Computed effects of sequence changes in an antibody Fv against a DUF2577 family protein

The target is a DUF2577 family protein from Cellulosilyticum.

Target sequence: MINNPYNGILSIIKQQNNTSSPAVVIGKVISNNPLSVSIGELFLDREDLMVNENIKGFNQGDTLAMVPTSNKQKYIILCKVVNL

Starting antibody, VH (H:) then VL (L:), each numbered sequentially along its own chain: VH: QVQLQQSDAELVKPGASVKISCKASGYNFTDFAMHWVKQKPEQGLEWIGYILPENGDTKYNEKFKGKATLTADKSSSTAYMQLNSLTSEDSAVYFCKMIDLGYWGQGTTLTVSS VL: DIVMTQSQKFMSTSLGNRVSVTCKASQNVYRRLAWFQQKPGQSPKTLIYSAHKRASGVPDRFTGSGSGTDFTLTINNVQSEDLAEYFCQQYDKAPHTFGGGTKLEIK

Here is the predicted structure of the unmutated complex.
Amino acid sequence: MINNPYNGILSIIKQQNNTSSPAVVIGKVISNNPLSVSIGELFLDREDLMVNENIKGFNQGDTLAMVPTSNKQKYIILCKVVNL
Amino acid sequence: QVQLQQSDAELVKPGASVKISCKASGYNFTDFAMHWVKQKPEQGLEWIGYILPENGDTKYNEKFKGKATLTADKSSSTAYMQLNSLTSEDSAVYFCKMIDLGYWGQGTTLTVSS
Amino acid sequence: DIVMTQSQKFMSTSLGNRVSVTCKASQNVYRRLAWFQQKPGQSPKTLIYSAHKRASGVPDRFTGSGSGTDFTLTINNVQSEDLAEYFCQQYDKAPHTFGGGTKLEIK
Repeated sequence: MINNPYNGILSIIKQQNNTSSPAVVIGKVISNNPLSVSIGELFLDREDLMVNENIKGFNQGDTLAMVPTSNKQKYIILCKVVNL
Repeated sequence: QVQLQQSDAELVKPGASVKISCKASGYNFTDFAMHWVKQKPEQGLEWIGYILPENGDTKYNEKFKGKATLTADKSSSTAYMQLNSLTSEDSAVYFCKMIDLGYWGQGTTLTVSS
Repeated sequence: DIVMTQSQKFMSTSLGNRVSVTCKASQNVYRRLAWFQQKPGQSPKTLIYSAHKRASGVPDRFTGSGSGTDFTLTINNVQSEDLAEYFCQQYDKAPHTFGGGTKLEIK
């Protein structure tokens, strides 16, 4: 068995990174003009949203990968996602 | 058009359990959270929690953990709320709603009586 | 939990008047506040969301104002069908708490 203190340190760092990682949330487009999104417990409208400028548009029912800003006043839409 | 049709009023005895249903139509059931709300005349409205029908994830108001259990059946587009260990304090009207700000079901009156 | 306080439980007014229903949050909820109308024996109906935005089909005599902790629903030109109870709700942080309600009577 490998008794390596370096592996113990790595495990602690990984655990801290996992618990402190930004929470990616999944959003659903409720309407596309004006844009509104649901993330389950919050209904977000244009005042609550920032978007990746490369996204050309949204359709109702689109699934979004999102992250909140540190104060959770804005949610940044990173990209559209689909289940495979 | 969006409709949320809830099950009929229930009259039950203390200690029993009840399961209230909420059938959704007019939208894609799995796209939105289904929220549940309790209303008593003197205590107003209380948020119970939600379920995400796509994957079954739930979030509860701590006050209702152990009291309420939320489930969903994607094939029938129906959400359920089970209330356990009923007491007279559980007598209320219960609503489902599509998301916190969206459409409301018609309500299900629960009466817990000795 | 964020406490939502509607300090007036009852309000009376006359047809055509302006009435203001207030709601205070125990902490900053920014603009994540909704107003609902509930008539006796009916489900609630959404009037206002995002503190200021009128839901579809809601007459423009209903307006919402405020942000942060202090919010107001204003009903201009009160009509007989506005006899109802009005609730605020914050949806910034779970649990999504409601105010205690304000019953509007029309003399």

Structures and binding outcomes alike are computed in silico, from a model's reading of the interface; none is measured.

1. The first candidate carries H:Asp31Ser and H:Glu54Gly on the binder: predicted binding falls far below that of the starting antibody, which remains the working design. H:Asp31 sits in CDR-H1 and H:Glu54 in CDR-H2, and in the starting model both form salt bridges with target Lys28. With serine and glycine in their places, the model settles on no reliable placement for either residue. A likely reason is the loss of both negative charges facing a lysine, though the pair does not show which loss matters more.

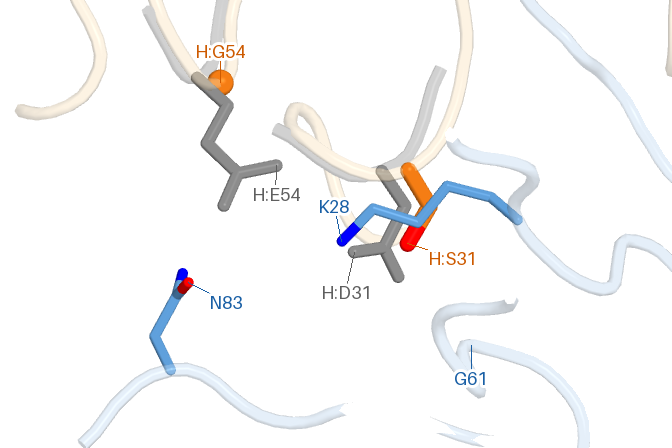
Close-up of H:Asp31Ser and H:Glu54Gly, with the old side chains in gray, the new ones in orange and target residues Lys28, Gly61 and Asn83 in blue. Only one of the repeated predictions is pictured each time, with dashes for its possible hydrogen bonds; the text goes by what most predictions agree on, which may be fewer bonds.

2. The predicted affinity of the H:Tyr50Arg and L:Tyr91Phe variant, set against the working design, comes out about even, and the working design is kept. H:Tyr50, in CDR-H2, lies against target Glu41; arginine there makes only slight contact with it. L:Tyr91, in CDR-L3, rests on target Leu42, and phenylalanine does the same, which suggests that the tyrosine hydroxyl is not needed for this contact. Elsewhere H:Thr30 gains a hydrogen bond to Lys28 and H:His35 a contact with Glu41, while L:Tyr30 loses Gln73 and L:Arg32 its hydrogen bond to the backbone of Lys72. The two changes could also be offsetting each other.

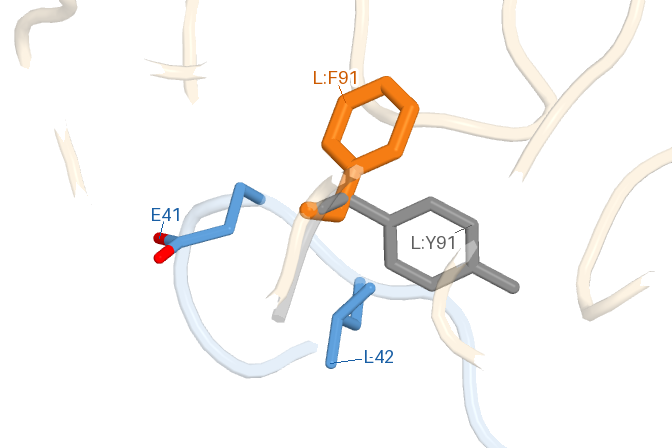
Close-up of L:Tyr91Phe with target residues Glu41 and Leu42, the old binder laid onto the new pose.

3. Where H:Asp100Arg is made, this binder's predicted affinity slips by a large margin, and the working design stands. H:Asp100 lies in CDR-H3 and has only a light contact with target Glu41. The arginine finds no dependable position in the model. Charge alone would not predict this, since arginine and glutamate attract; the greater size of the new side chain is a more plausible cause. Only this one residue differs, so the loss belongs to it.

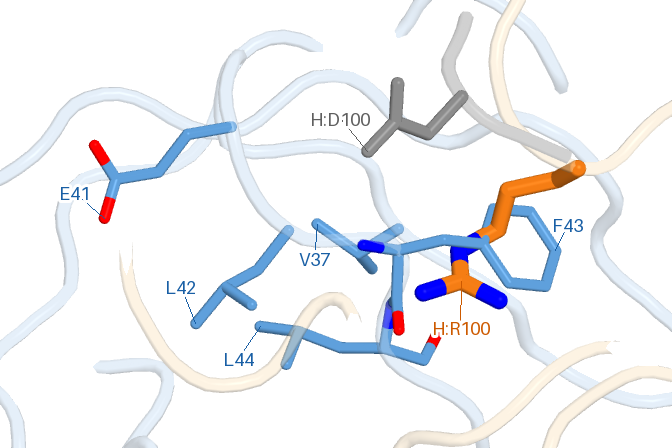
Close-up of H:Asp100Arg laid onto the earlier design's pose, with target residues Val37, Glu41, Leu42, Phe43 and Leu44.

4. It seems that H:Ala33Arg together with L:Ser50Tyr, when placed in the working design, is strongly unfavorable to predicted binding; the candidate is dropped. H:Ala33, in CDR-H1, lightly touches target Gly40, and L:Ser50, in CDR-L2, has no lasting contact with the target. Neither replacement is placed with confidence. Both new side chains are much larger than the ones they replace, so crowding is a reasonable inference, but the result cannot be assigned to one of them.

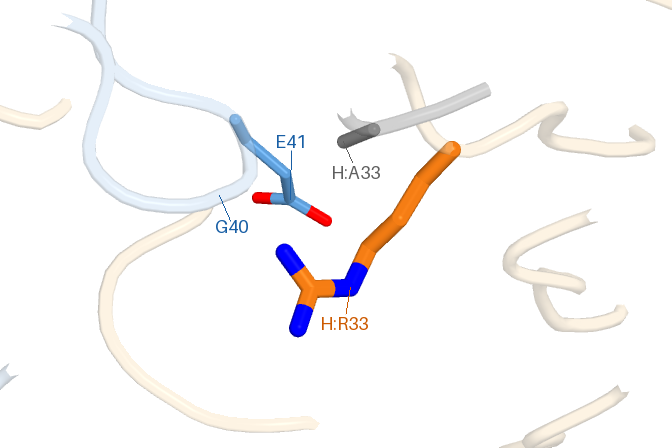
Close-up of H:Ala33Arg with target residues Gly40 and Glu41.

5. H:Glu54Tyr with H:Lys59Arg is evaluated for its effect on binding to the target, and the predicted call is clearly unfavorable, a large drop that leaves the working design in place. Both residues belong to CDR-H2. H:Glu54 pairs with target Lys28 through a salt bridge, whereas H:Lys59 has no steady contact with the target. The model gives no trustworthy placement for either new residue. Tyrosine carries no negative charge to offer Lys28, which may account for part of the loss; the contribution of H:Lys59Arg is not separated.

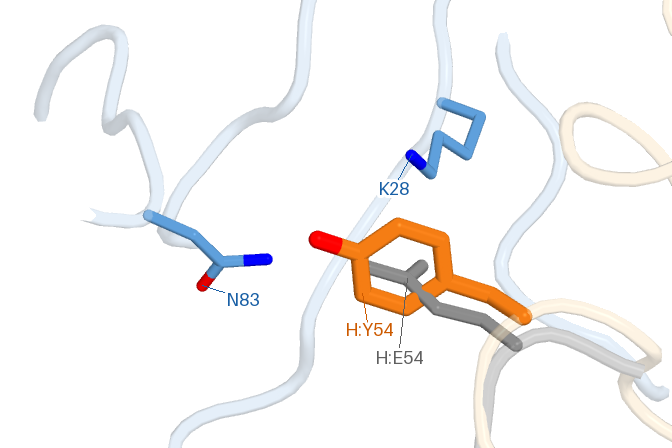
Close-up of H:Glu54Tyr laid onto the earlier design's pose, with target residues Lys28 and Asn83.

6. The next candidate carries H:Phe32Leu and H:Tyr50Trp on the binder: predicted binding is down against the working design, which does not change. In CDR-H1, H:Phe32 rests on target Ile30, and leucine keeps that contact. In CDR-H2, tryptophan at position 50 still lies against Glu41 and adds a hydrogen bond to it. H:Asp31 also gains a packing contact with Lys28, and L:Lys53 one with Asp45. The listed contacts are therefore kept or increased, and they do not explain the decline.

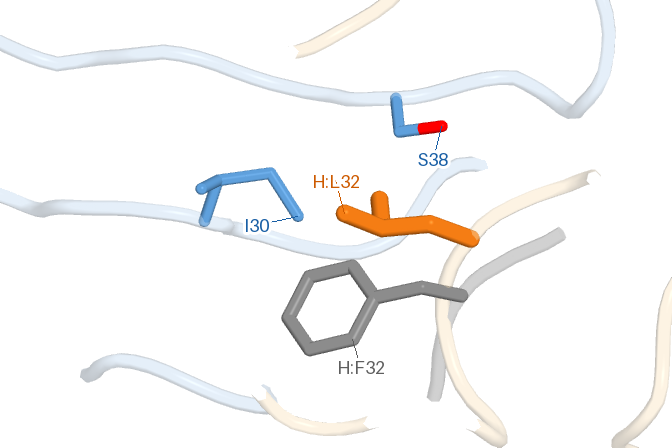
Close-up of H:Phe32Leu with target residues Ile30 and Ser38.

7. The predicted affinity of the H:Asp31Phe and H:Leu101Met variant, set against the working design, comes out ahead, so both changes are carried forward. In CDR-H1, H:Asp31 gives up its salt bridge with target Lys28. Phenylalanine instead covers Lys28, Ile30 and Gly61, and its backbone hydrogen-bonds to Ser38. In CDR-H3, methionine keeps leucine's contact with Phe43, and L:Arg31 now lies against Glu47. The larger nonpolar surface at H:31 plausibly repays the lost charge pair, although the share due to H:Leu101Met is unknown.

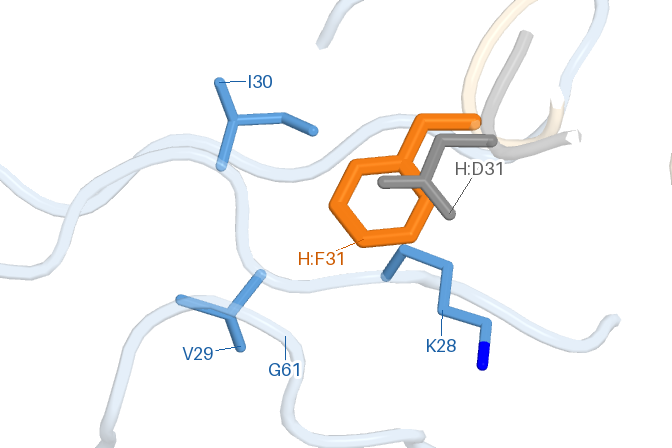
Close-up of H:Asp31Phe, the old binder laid onto the new pose, with target residues Lys28, Val29, Ile30 and Gly61.

8. Where L:Tyr30Ile and L:Tyr49Gly are made, this binder's predicted affinity slips, and the working design is retained. L:Tyr30, in CDR-L1, packs against target Asn71 and Gln73; isoleucine touches Lys72 and Gln73 instead. L:Tyr49, a framework residue, makes light contact with Phe43, and glycine, having no side chain, makes none that lasts. H:Met101 also loses Phe43, and L:Arg31 and L:Arg32 lose Glu47 and Asp48 respectively. The weaker prediction fits this wider loosening, but the two changes remain entangled.

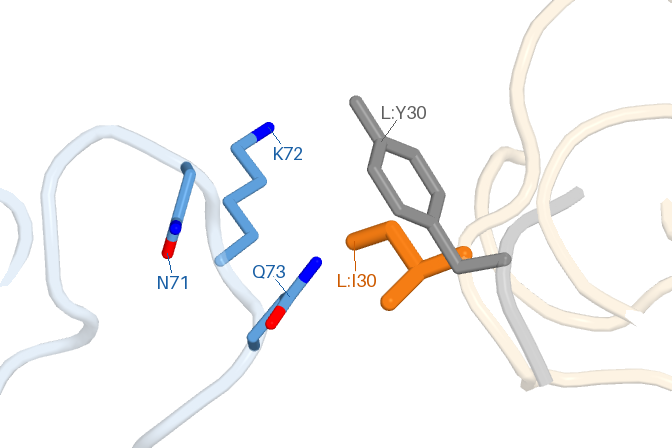
Close-up of L:Tyr30Ile with target residues Asn71, Lys72 and Gln73.

9. It seems that L:Tyr30Gln together with L:Lys53Asn, when placed in the working design, is highly unfavorable to predicted binding, and neither change is kept. L:Tyr30 covers target Asn71 and Gln73 from CDR-L1. L:Lys53, in CDR-L2, forms salt bridges with Asp45, Glu47 and Asp48. The model places neither glutamine nor asparagine reliably. Asparagine is neutral and cannot replace lysine's charge beside three acids, a likely part of the problem, though the loss of the tyrosine ring may contribute too.

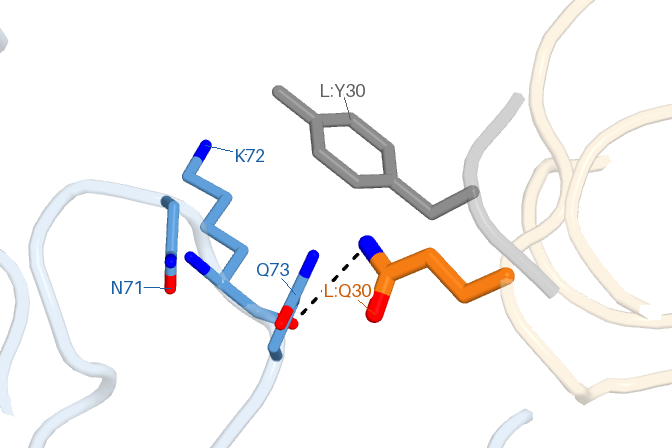
Close-up of L:Tyr30Gln with target residues Asn71, Lys72 and Gln73.

10. L:Arg32Glu is evaluated for its effect on binding to the target, and the predicted call is unfavorable by a wide margin; the working design stays. This CDR-L1 arginine packs against target Leu42, forms a salt bridge with Asp48 and hydrogen-bonds to the backbone of Lys72. Glutamate has no confident placement. The change reverses the charge, so attraction to Asp48 probably becomes repulsion. As the only change, it carries the whole loss.

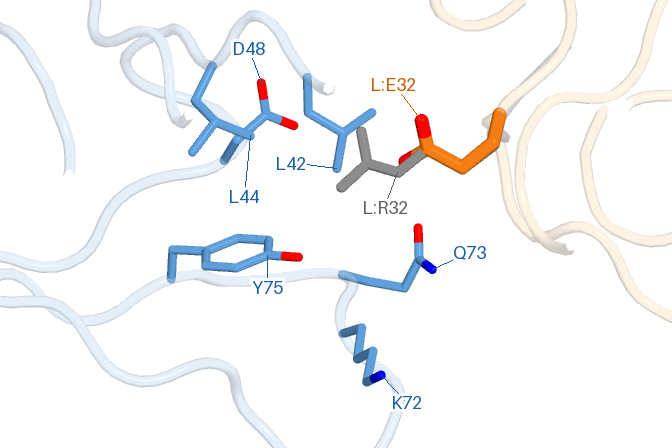
Close-up of L:Arg32Glu laid onto the earlier design's pose, with target residues Leu42, Leu44, Asp48, Lys72, Gln73 and Tyr75.

11. This candidate carries H:Asp100Tyr and L:Arg32Leu on the binder: predicted binding is far down against the working design, which is unchanged. In CDR-H3, H:Asp100 only brushes target Glu41, Leu42 and Phe43, while tyrosine packs firmly on Phe43. In CDR-L1, leucine keeps just a slight touch on Leu42 and Lys72, and the salt bridge with Asp48 disappears, as expected for an uncharged side chain. H:Met101 loses Phe43 and L:Arg31 loses Glu47. New contacts from H:Phe31 to Gln60 and H:Ala33 to Gly40 do not make up the difference, and the effects of the two changes are not isolated.

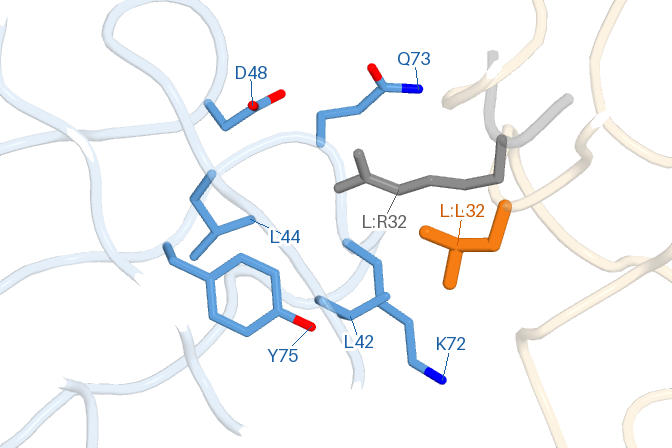
Close-up of L:Arg32Leu with target residues Leu42, Leu44, Asp48, Lys72, Gln73 and Tyr75.

12. The predicted affinity of the H:Phe31Leu variant, set against the working design, comes out far behind, and phenylalanine stays. In CDR-H1, H:Phe31 covers target Lys28, Ile30 and Gly61, with a backbone hydrogen bond to Ser38. Leucine reaches Gln60 and Gly61 only. H:Phe32 also loses Ser38, and H:Ala33 its backbone pairing with Gly40; a new contact between L:His96 and Glu41 is the sole listed gain. Leucine is nonpolar but smaller and lacks a ring, so hydrophobicity alone appears not to be enough here.

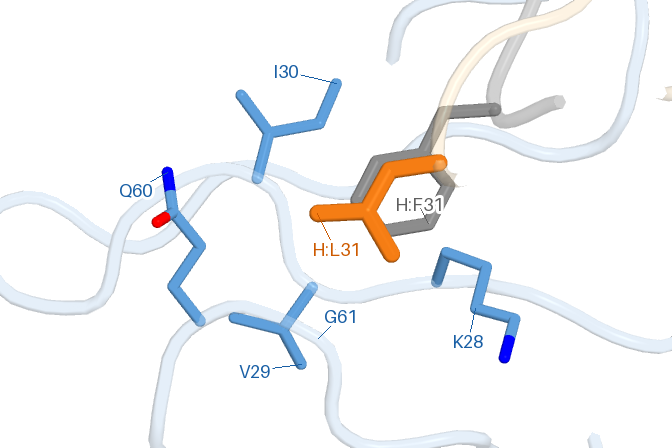
Close-up of H:Phe31Leu with target residues Lys28, Val29, Ile30, Gln60 and Gly61.

13. Where L:Tyr49Met is made, this binder's predicted affinity slips, and the working design is kept. The framework tyrosine touches target Phe43 lightly; methionine has no steady contact with the target. H:Met101, on the other chain, loses its hold on Phe43 as well. With no other change present, the decline belongs to this one, and the missing aromatic ring beside Phe43 is a plausible reason.

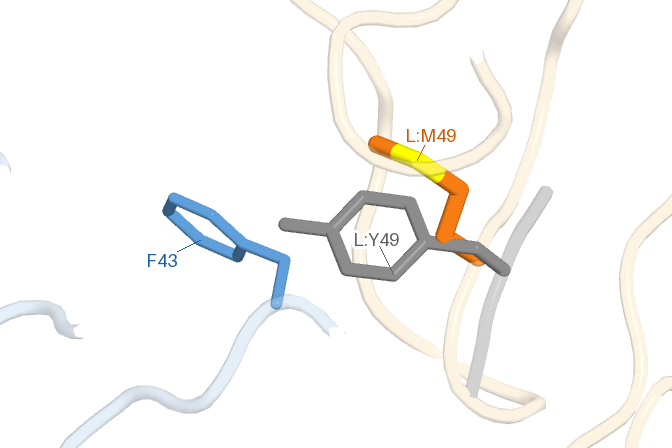
Close-up of L:Tyr49Met with target residue Phe43.

14. It seems that H:Ile99Pro together with H:Asp100Glu, when placed in the working design, is favorable to predicted binding, and both changes are carried forward. These are neighbors in CDR-H3. H:Ile99 packs on target Glu41 and Phe43, and proline keeps only Glu41. H:Asp100 makes light contact with Glu41, Leu42 and Phe43, whereas glutamate packs on Leu42 and hydrogen-bonds to the backbone of Phe43. Glutamate keeps the acid but is slightly longer, which may be what allows the firmer contact. How much proline adds is not resolved.

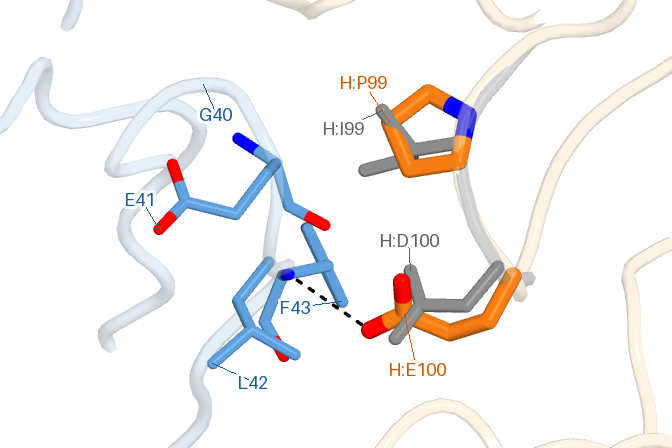
Close-up of H:Ile99Pro and H:Asp100Glu with target residues Gly40, Glu41, Leu42 and Phe43.

15. L:Asp92Val is evaluated for its effect on binding to the target, and the predicted call is favorable; valine joins the working design. In CDR-L3, L:Asp92 hydrogen-bonds to target Gln73, and valine only grazes that residue. Other contacts disappear too: H:Pro99 with Glu41, L:Arg32 with the backbone of Lys72, and L:Lys53 with Asp48. The gain belongs to this single change, but the contacts, which mostly shrink, do not explain it.

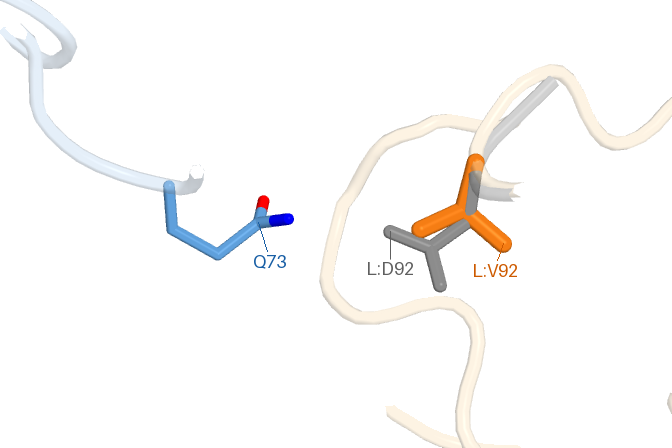
Close-up of L:Asp92Val with target residue Gln73.

16. This candidate carries L:Tyr30Ile and L:Ser50Pro on the binder: predicted binding is far down against the working design, and neither change is adopted. L:Tyr30, in CDR-L1, packs on target Asn71 and Gln73, while L:Ser50, in CDR-L2, lightly touches Glu47. Neither replacement has a confident placement. Isoleucine lacks the aromatic ring of tyrosine, which may matter, but proline's part in the loss cannot be separated.

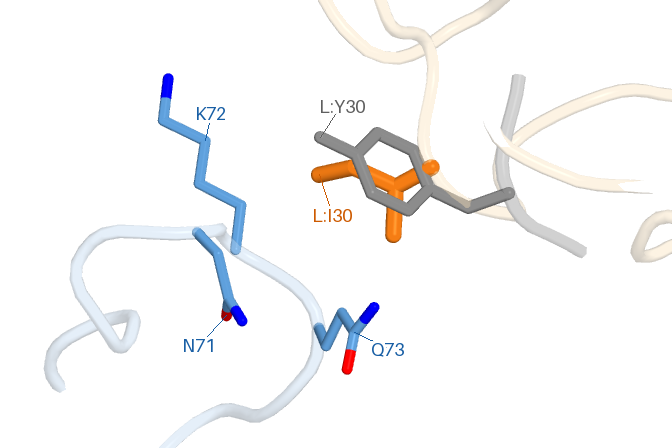
Close-up of L:Tyr30Ile with target residues Asn71, Lys72 and Gln73.

The best design overall is therefore the one carrying H:Asp31Phe, H:Ile99Pro, H:Asp100Glu, H:Leu101Met and L:Asp92Val. It is predicted to bind far better than the starting antibody, with a confidently modelled interface.

Final design, VH then VL: VH: QVQLQQSDAELVKPGASVKISCKASGYNFTFFAMHWVKQKPEQGLEWIGYILPENGDTKYNEKFKGKATLTADKSSSTAYMQLNSLTSEDSAVYFCKMPEMGYWGQGTTLTVSS VL: DIVMTQSQKFMSTSLGNRVSVTCKASQNVYRRLAWFQQKPGQSPKTLIYSAHKRASGVPDRFTGSGSGTDFTLTINNVQSEDLAEYFCQQYVKAPHTFGGGTKLEIK

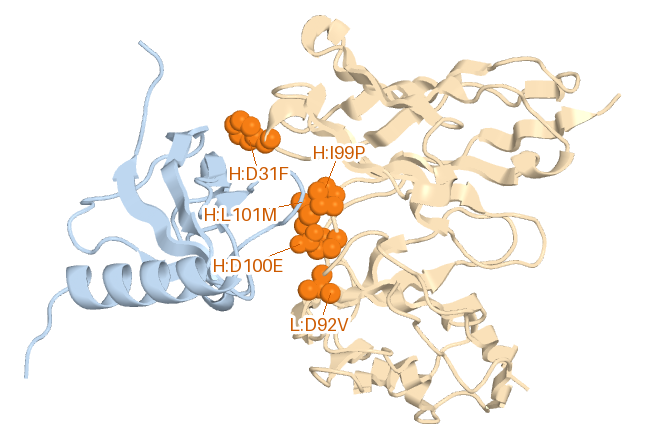
The whole final complex, with the target in pale blue, the binder in pale orange and the side chains that differ from the start shown as orange spheres.

What this target wants from a binder, as far as the predictions go, is an aromatic and nonpolar heavy-chain surface beside a positively charged light-chain patch. At H:31 they favor phenylalanine over leucine, against target Lys28, Ile30 and Gly61. At H:100 they favor glutamate, which reaches Leu42 and the backbone of Phe43, and they disfavor arginine; tyrosine there also fares badly, but only alongside a change at L:32. H:Met101 and L:Tyr49 both meet Phe43, and the tyrosine is worth keeping.

On the light chain, L:Arg32 is the clearest requirement, since it joins Leu42, Asp48 and Gln73, and reversing its charge is costly. L:Arg31 and L:Lys53 also face the acids at 45, 47 and 48, so positive charge suits them, though L:Lys53 is tested only with a partner. L:Tyr30 is best left aromatic: every replacement falls short, always in company with another change. Valine is favored at L:92 for reasons the contacts do not reveal.

Some positions are less certain. H:50 tolerates arginine and L:91 tolerates phenylalanine when the two are combined. Changes at H:Glu54 accompany large losses, but never alone, and it has no listed contact in the final model. The predictions advise against bulky side chains at H:33, again with the doubt of a paired change, and against giving up positive charge opposite the target's acidic stretch.